# Mutations in a nanobody designed against a cupin mannose-6-phosphate isomerase

The site on this cupin-superfamily mannose-6-phosphate isomerase from Bacteroidota mixes exposed nonpolar side chains with acidic and polar ones. A binder must cover the first without stranding the second, since burying a polar group without a partner costs energy. All structures here are modelled, and every gain, loss or tie is a computed estimate rather than a measurement.

Target, possibly a single domain: MVEINNALEIIENLPPDNIMNQKVSFLTGDENASLFIIELNYNQSLPPHYHTKDIEIYYILSGQGTITTKFYSQEKNTDQLSQPVKKGDSFTIHPFQIHQISNQYSETLQILALAPSSHNGTDRHFAEL

Starting nanobody: DVQLVESGGGVVQPGGSLRLSCVASGYDTRHYDMGWYRQAPGKEREKVAHINVIFGAGYADSAKGRFTISRDESKNTVYLQMNSLRPEDTAAYYCRAEFSVHGVEYWGQGTLVTVSS

Predicted structure:
Amino acid sequence: MVEINNALEIIENLPPDNIMNQKVSFLTGDENASLFIIELNYNQSLPPHYHTKDIEIYYILSGQGTITTKFYSQEKNTDQLSQPVKKGDSFTIHPFQIHQISNQYSETLQILALAPSSHNGTDRHFAEL
Amino acid sequence: DVQLVESGGGVVQPGGSLRLSCVASGYDTRHYDMGWYRQAPGKEREKVAHINVIFGAGYADSAKGRFTISRDESKNTVYLQMNSLRPEDTAAYYCRAEFSVHGVEYWGQGTLVTVSS
């Protein structure tokens, strides 16, 4: 028997929080591969960050926004790129890609993110774009 | 079964520091958020800090700049470092599992912090 989780039901039923105004929830998986639902409202963004190992996959479940990336280098400044994303889009983040998803629109942006659990802990390195 | 065990409370002078710990079992802090709350005598319980697995740490205005929430994944433990303590920080402090399916709330039993001269 498998545990079945509905991302939209889970995110809709998250209790209100007067300190954190962003909604995110674990859906399924383990330390090797974990799936999260993330909800960004108008003018919200994920903190820019990168990982040193393994990929991360994003899927845009609803809404639209922008993915901004820059390759991390200790020795030189690399080019920053911003690309629009919309419902149904998917993309891969590779090691050492600094990335930030942002929502500049009034419609709520909902994102699925798949990565090893270390990407939310020991292998999550905050950085500037 | 979720269990949360707080420790680290005590008596300190104004301006002092304490570090509270919350050891979790049955609740994976790599996947799920944790919070620190406090309840002073005669007052309602209030949230002071939150650690979100994706967005990082957040703080109530009363705690910002003085308290730091952090996590040690290897011990499945969340900390609250409290600096520059004031008499109004006197309270019982509780950790809470912020994610619960179907409304089941999991709290620790609390640890008492007293700030007095």

Residues are numbered sequentially along each chain, without an antibody numbering scheme, and mutations are always in the nanobody. Each trial is compared with the template, the best design up to that point.

## Trial 1: S100E+V101I

S100 and V101, in CDR3, make no steady contact with the target. With both replaced, the nanobody is expected to be a weaker binder. It has no reliable pose, so contacts cannot explain the loss, and the template stays.

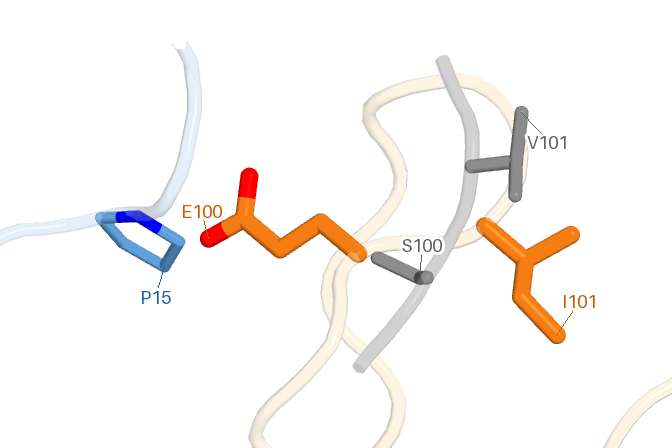
S100E+V101I beside target P15, with old side chains gray, new ones orange and target residues blue. Only one of the repeated predictions is pictured each time, with dashes for its possible hydrogen bonds; a bond that most other predictions lack is treated as absent in the text.

## Trial 2: A57L+S100E+V101I

The same pair is joined by a mutation at CDR2 residue A57, which grazes target M20. A much weaker binder is expected, again without a dependable pose. Leucine seems to add to the damage in this background, for no visible reason.

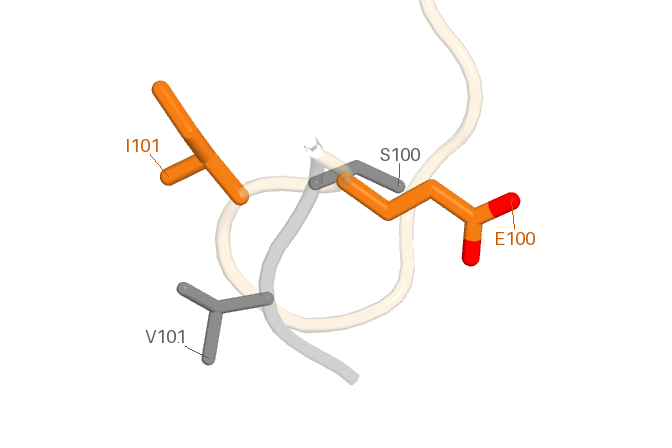
S100E and V101I, with no target residue close enough to draw.

## Trial 3: R30K+S100E

R30 in CDR1 forms a salt bridge with target E31, while S100 has no steady partner. This variant is expected to bind far more weakly and cannot be placed with confidence. Lysine keeps the charge but lacks arginine's broad hydrogen-bonding head; either that or the added glutamate could be responsible.

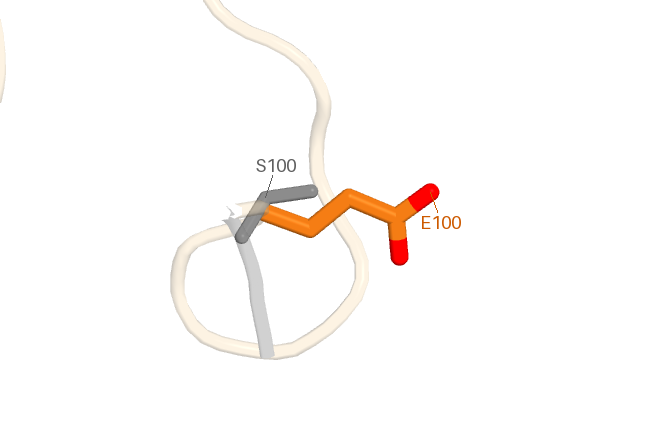
S100E, with no target residue near enough to show.

## Trial 4: H31P+I54L+F55G

H31 in CDR1 lies against target F26 and D30 and hydrogen-bonds to S117. In CDR2, I54 contacts target V24 and makes a backbone hydrogen bond to R124, while F55 rests on target Q22, V24, I38, L40, L46 and P47. Predicted binding is much weaker, and no trustworthy pose emerges. Losing both rings plausibly removes much of the buried surface, though the mutations cannot be separated.

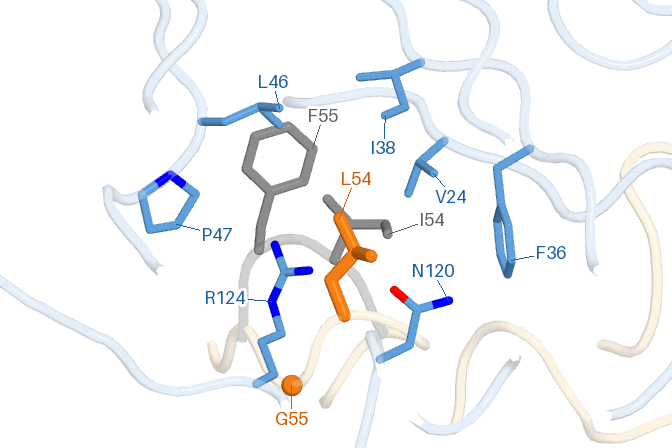
I54L and F55G among target V24, F36, I38, L46, P47 and R124.

## Trial 5: N52R+V53Y+Y59S

In CDR2, N52 sits against target M20, V53 against target F36, and Y59 just reaches target I19. The result is expected to be a far weaker binder, with an uncertain placement. Arginine and tyrosine may be too large for positions so close to the target.

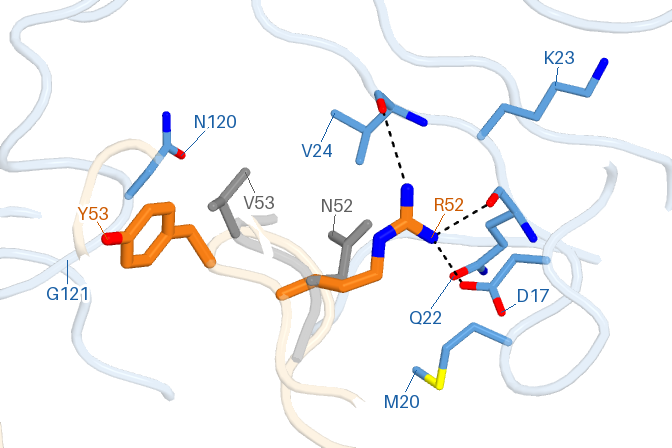
N52R and V53Y near target D17, M20, Q22 and V24.

## Trial 6: G56M+G103K

G56 in CDR2 brushes target M20, and G103 in CDR3 has no steady contact. The variant is expected to be a stronger binder and becomes the template.

M56 lies against target Q22, L46 and P47, whereas K103 only skims target N13. A flexible nonpolar chain covering that patch is the likelier source of the gain, although neither mutation is tested alone. The pose also shifts: R30 replaces H31 as the partner of target S117, V53 reaches target S25, and I54 reaches target L46. Y32 leaves target F26, and F55 leaves target Q22.

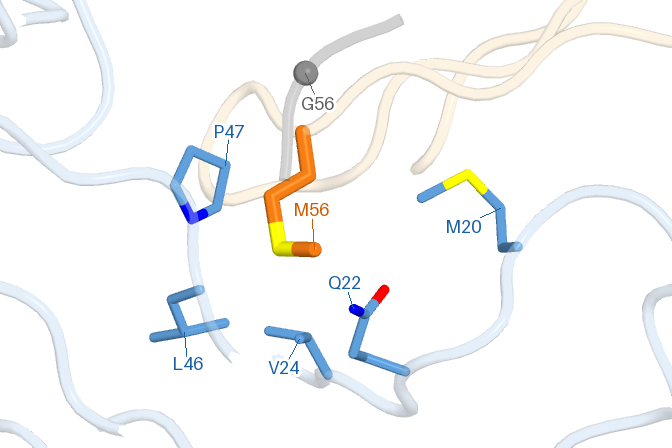
G56M with target M20, Q22, V24, L46 and P47.

## Trial 7: R30K+S100E+V101I

In the shifted pose, R30 hydrogen-bonds to target S117, S100 hydrogen-bonds to target S25, and V101 contacts target F26. Replacing them is expected to give a weaker binder, so the template is unchanged.

K30 has no steady partner, E100 only grazes target N13 and P15, and I101 meets target I10. M56 also loses target L46. The missing hydrogen bonds probably outweigh any new packing.

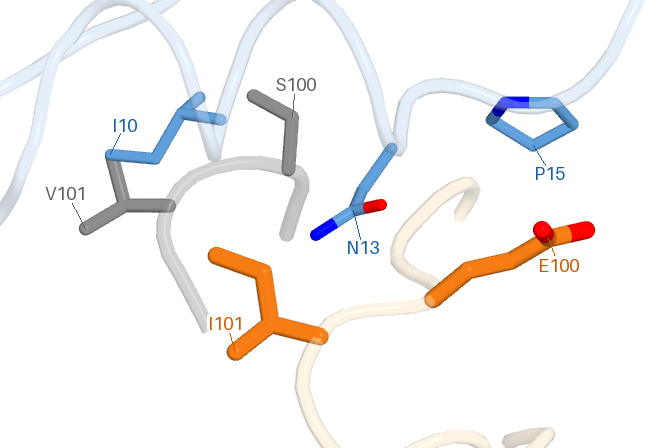
S100E and V101I near target I10, N13 and P15.

## Trial 8: D28I+A57L+V101I

D28 in CDR1 has no steady contact, A57 grazes target M20, and V101 rests on target F26. A stronger binder is expected, and all three mutations are carried forward.

I101 spans target N5, I10, F26 and L27, a largely nonpolar patch suited to its extra carbon. I28 remains unpartnered and L57 still only brushes target M20. R30 trades target S117 for the H119 backbone, H31 engages target D30 and S34, and I54 loses target N120. The contacts point to I101 without isolating it. Every earlier, weaker variant with V101I also contains S100E, which casts suspicion on the glutamate.

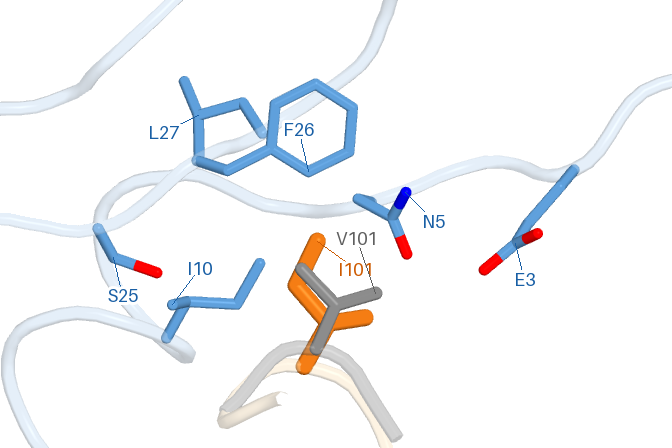
V101I among target N5, I10, F26 and L27.

## Trial 9: H50D+I54Q

H50 in CDR2 covers target I19 and M20, and I54 nestles against target V24, F36 and I38. The double mutant is expected to be a much weaker binder and has no convincing pose. Both mutations put strongly polar groups against nonpolar surface, where they probably shed water with little in return.

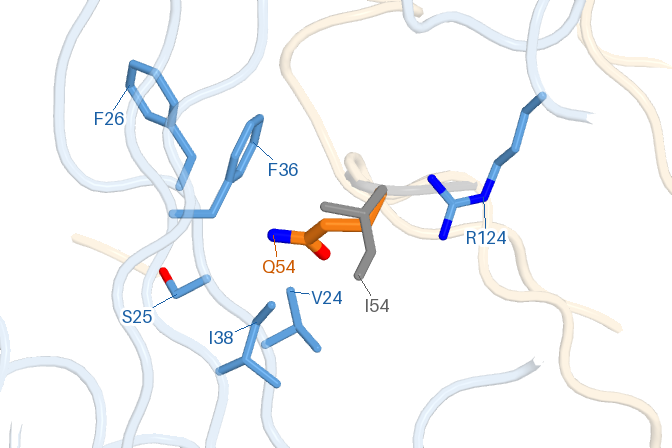
I54Q beside target V24, F36 and I38.

## Trial 10: Y27T+I101Y

Y27 in CDR1 has no steady contact, while I101 lies on target N5, I10, F26 and L27. Expected binding weakens sharply.

Y101 hydrogen-bonds to target E9 and keeps I10, but gives up the rest of the patch, suggesting that the ring fits poorly. R30 and S100 lose their hydrogen bonds, and I54 loses target I38. T27 makes no steady contact, though it might alter the shape of CDR1.

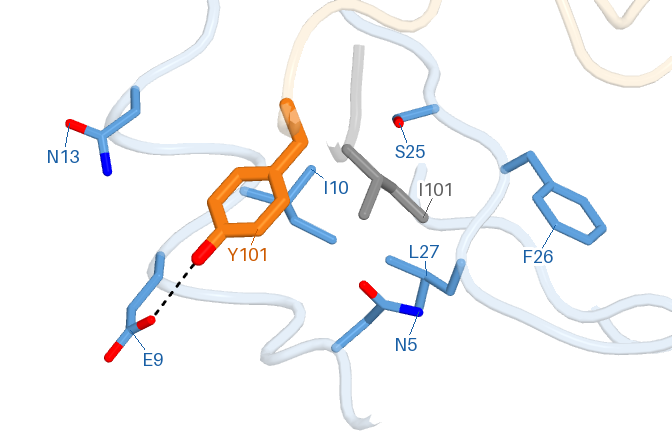
I101Y with target N5, E9, I10, F26 and L27.

## Trial 11: Y27H+N52F

Y27 has no lasting target partner, and N52 contacts target M20. Here a far weaker binder is expected, with no reliable placement. Phenylalanine may crowd the interface, or CDR1 may depend on its tyrosine for support.

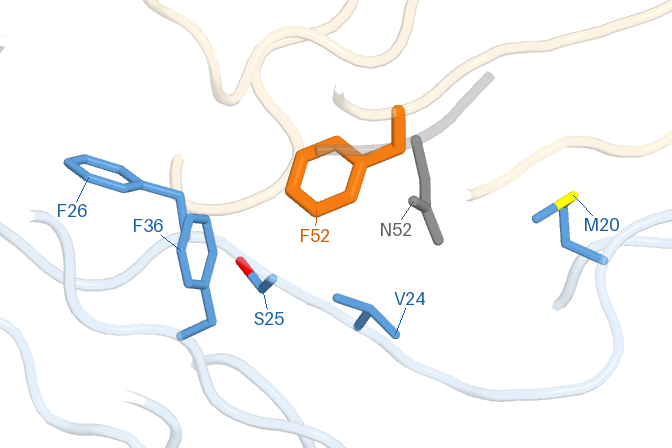
N52F near target M20, V24, F26 and F36.

## Trial 12: H31E+I54D+F55Y

H31 touches target F26 and D30 and hydrogen-bonds to S34. I54 contacts target V24, F36 and I38, and F55 now lies along target N120, G121 and R124. The variant is expected to be a much weaker binder, and its pose is unresolved. E31 on the nanobody could repel target D30, while D54 would bury a charge among nonpolar side chains.

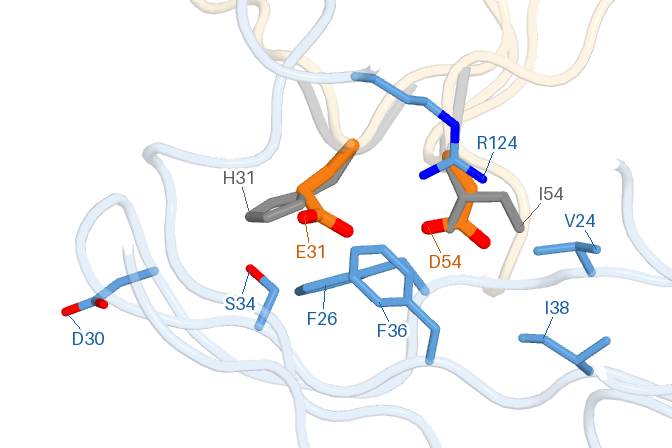
H31E and I54D with target V24, F26, D30, S34, F36 and I38.

## Trial 13: L57M+F99L

L57 grazes target M20, and F99 in CDR3 rests on target F26. Together the mutations are expected to make a stronger binder, which becomes the template.

M57 lightly touches target M20 and F126, while L99 only skims target F26. H102 gains contact with target E3, and S100 loses its hydrogen bond to target S25. These contacts do not clearly explain the gain; a smaller residue at position 99 may let CDR3 settle differently.

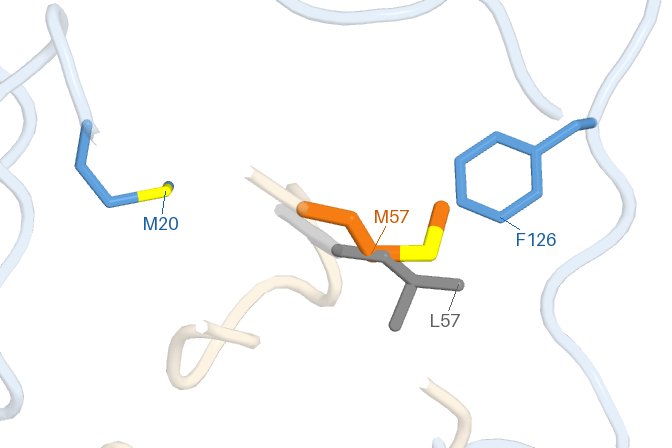
L57M beside target M20 and F126.

## Trial 14: N52G+F55Y+Y59Q

N52 contacts target M20, F55 lies on target N120, G121 and R124, and Y59 brushes target I19. The prediction is for a far weaker binder, without a dependable pose. Glycine may loosen CDR2, or the added hydroxyl at position 55 may fit badly.

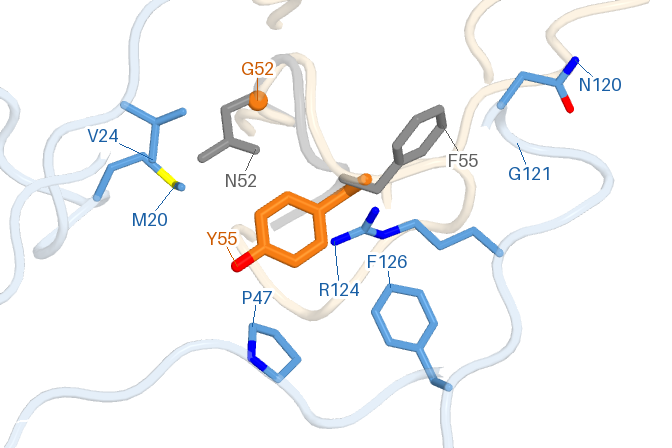
N52G and F55Y with target M20, N120, G121 and R124.

## Trial 15: H50N+M56V

H50 covers target I19 and M20, and M56 covers target Q22, L46 and P47. This variant is expected to bind about as well as the template, which is retained. N50 keeps target M20, and V56 contacts target M20 and P47. Smaller neutral side chains appear tolerable here, at least in combination.

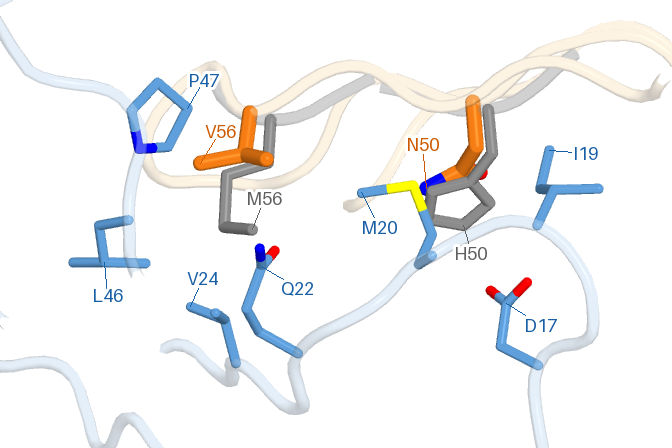
H50N+M56V with target I19, M20, Q22, L46 and P47.

## What the predictions favor at this site

The best design, from trial 13, carries D28I+G56M+A57M+F99L+V101I+G103K. It is expected to be a much stronger binder than the starting nanobody, although its modelled interface is only moderately certain.

Final nanobody: DVQLVESGGGVVQPGGSLRLSCVASGYITRHYDMGWYRQAPGKEREKVAHINVIFMMGYADSAKGRFTISRDESKNTVYLQMNSLRPEDTAAYYCRAELSIHKVEYWGQGTLVTVSS

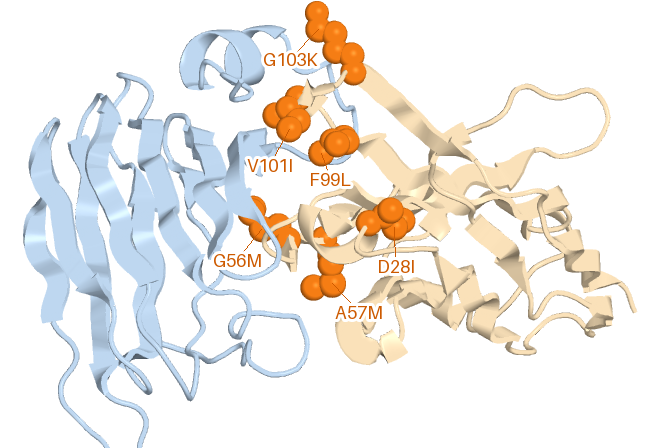
The final complex, with the target pale blue, the nanobody pale orange and side chains that differ from the start as orange spheres.

The predictions favor nonpolar coverage by CDR2 and CDR3. V53 and I54 supply compact aliphatic side chains around target V24, F36 and I38, and F55 lays a ring along target N120, G121 and R124. Position 56 suits methionine, or apparently valine, near target P47. Position 101 suits isoleucine against target I10, F26 and L27. Neutral residues at 50 and 52 cover target M20, with asparagine preferred at 52, where both larger and smaller replacements accompany steep predicted losses.

Polar contacts complete the interface. R30 hydrogen-bonds to the backbone of target P116 and H119, H31 to target S34, and H102 to target E3. Framework K47 forms a salt bridge with target D17.

The predictions disfavor acidic residues at nanobody positions 31, 50, 54 and 100, glutamine at 54, lysine at 30, tyrosine at 53, 55 or 101, and removal of Y27 or the F55 ring. Because every trial combines mutations, each preference is an inference about a residue in the company of others.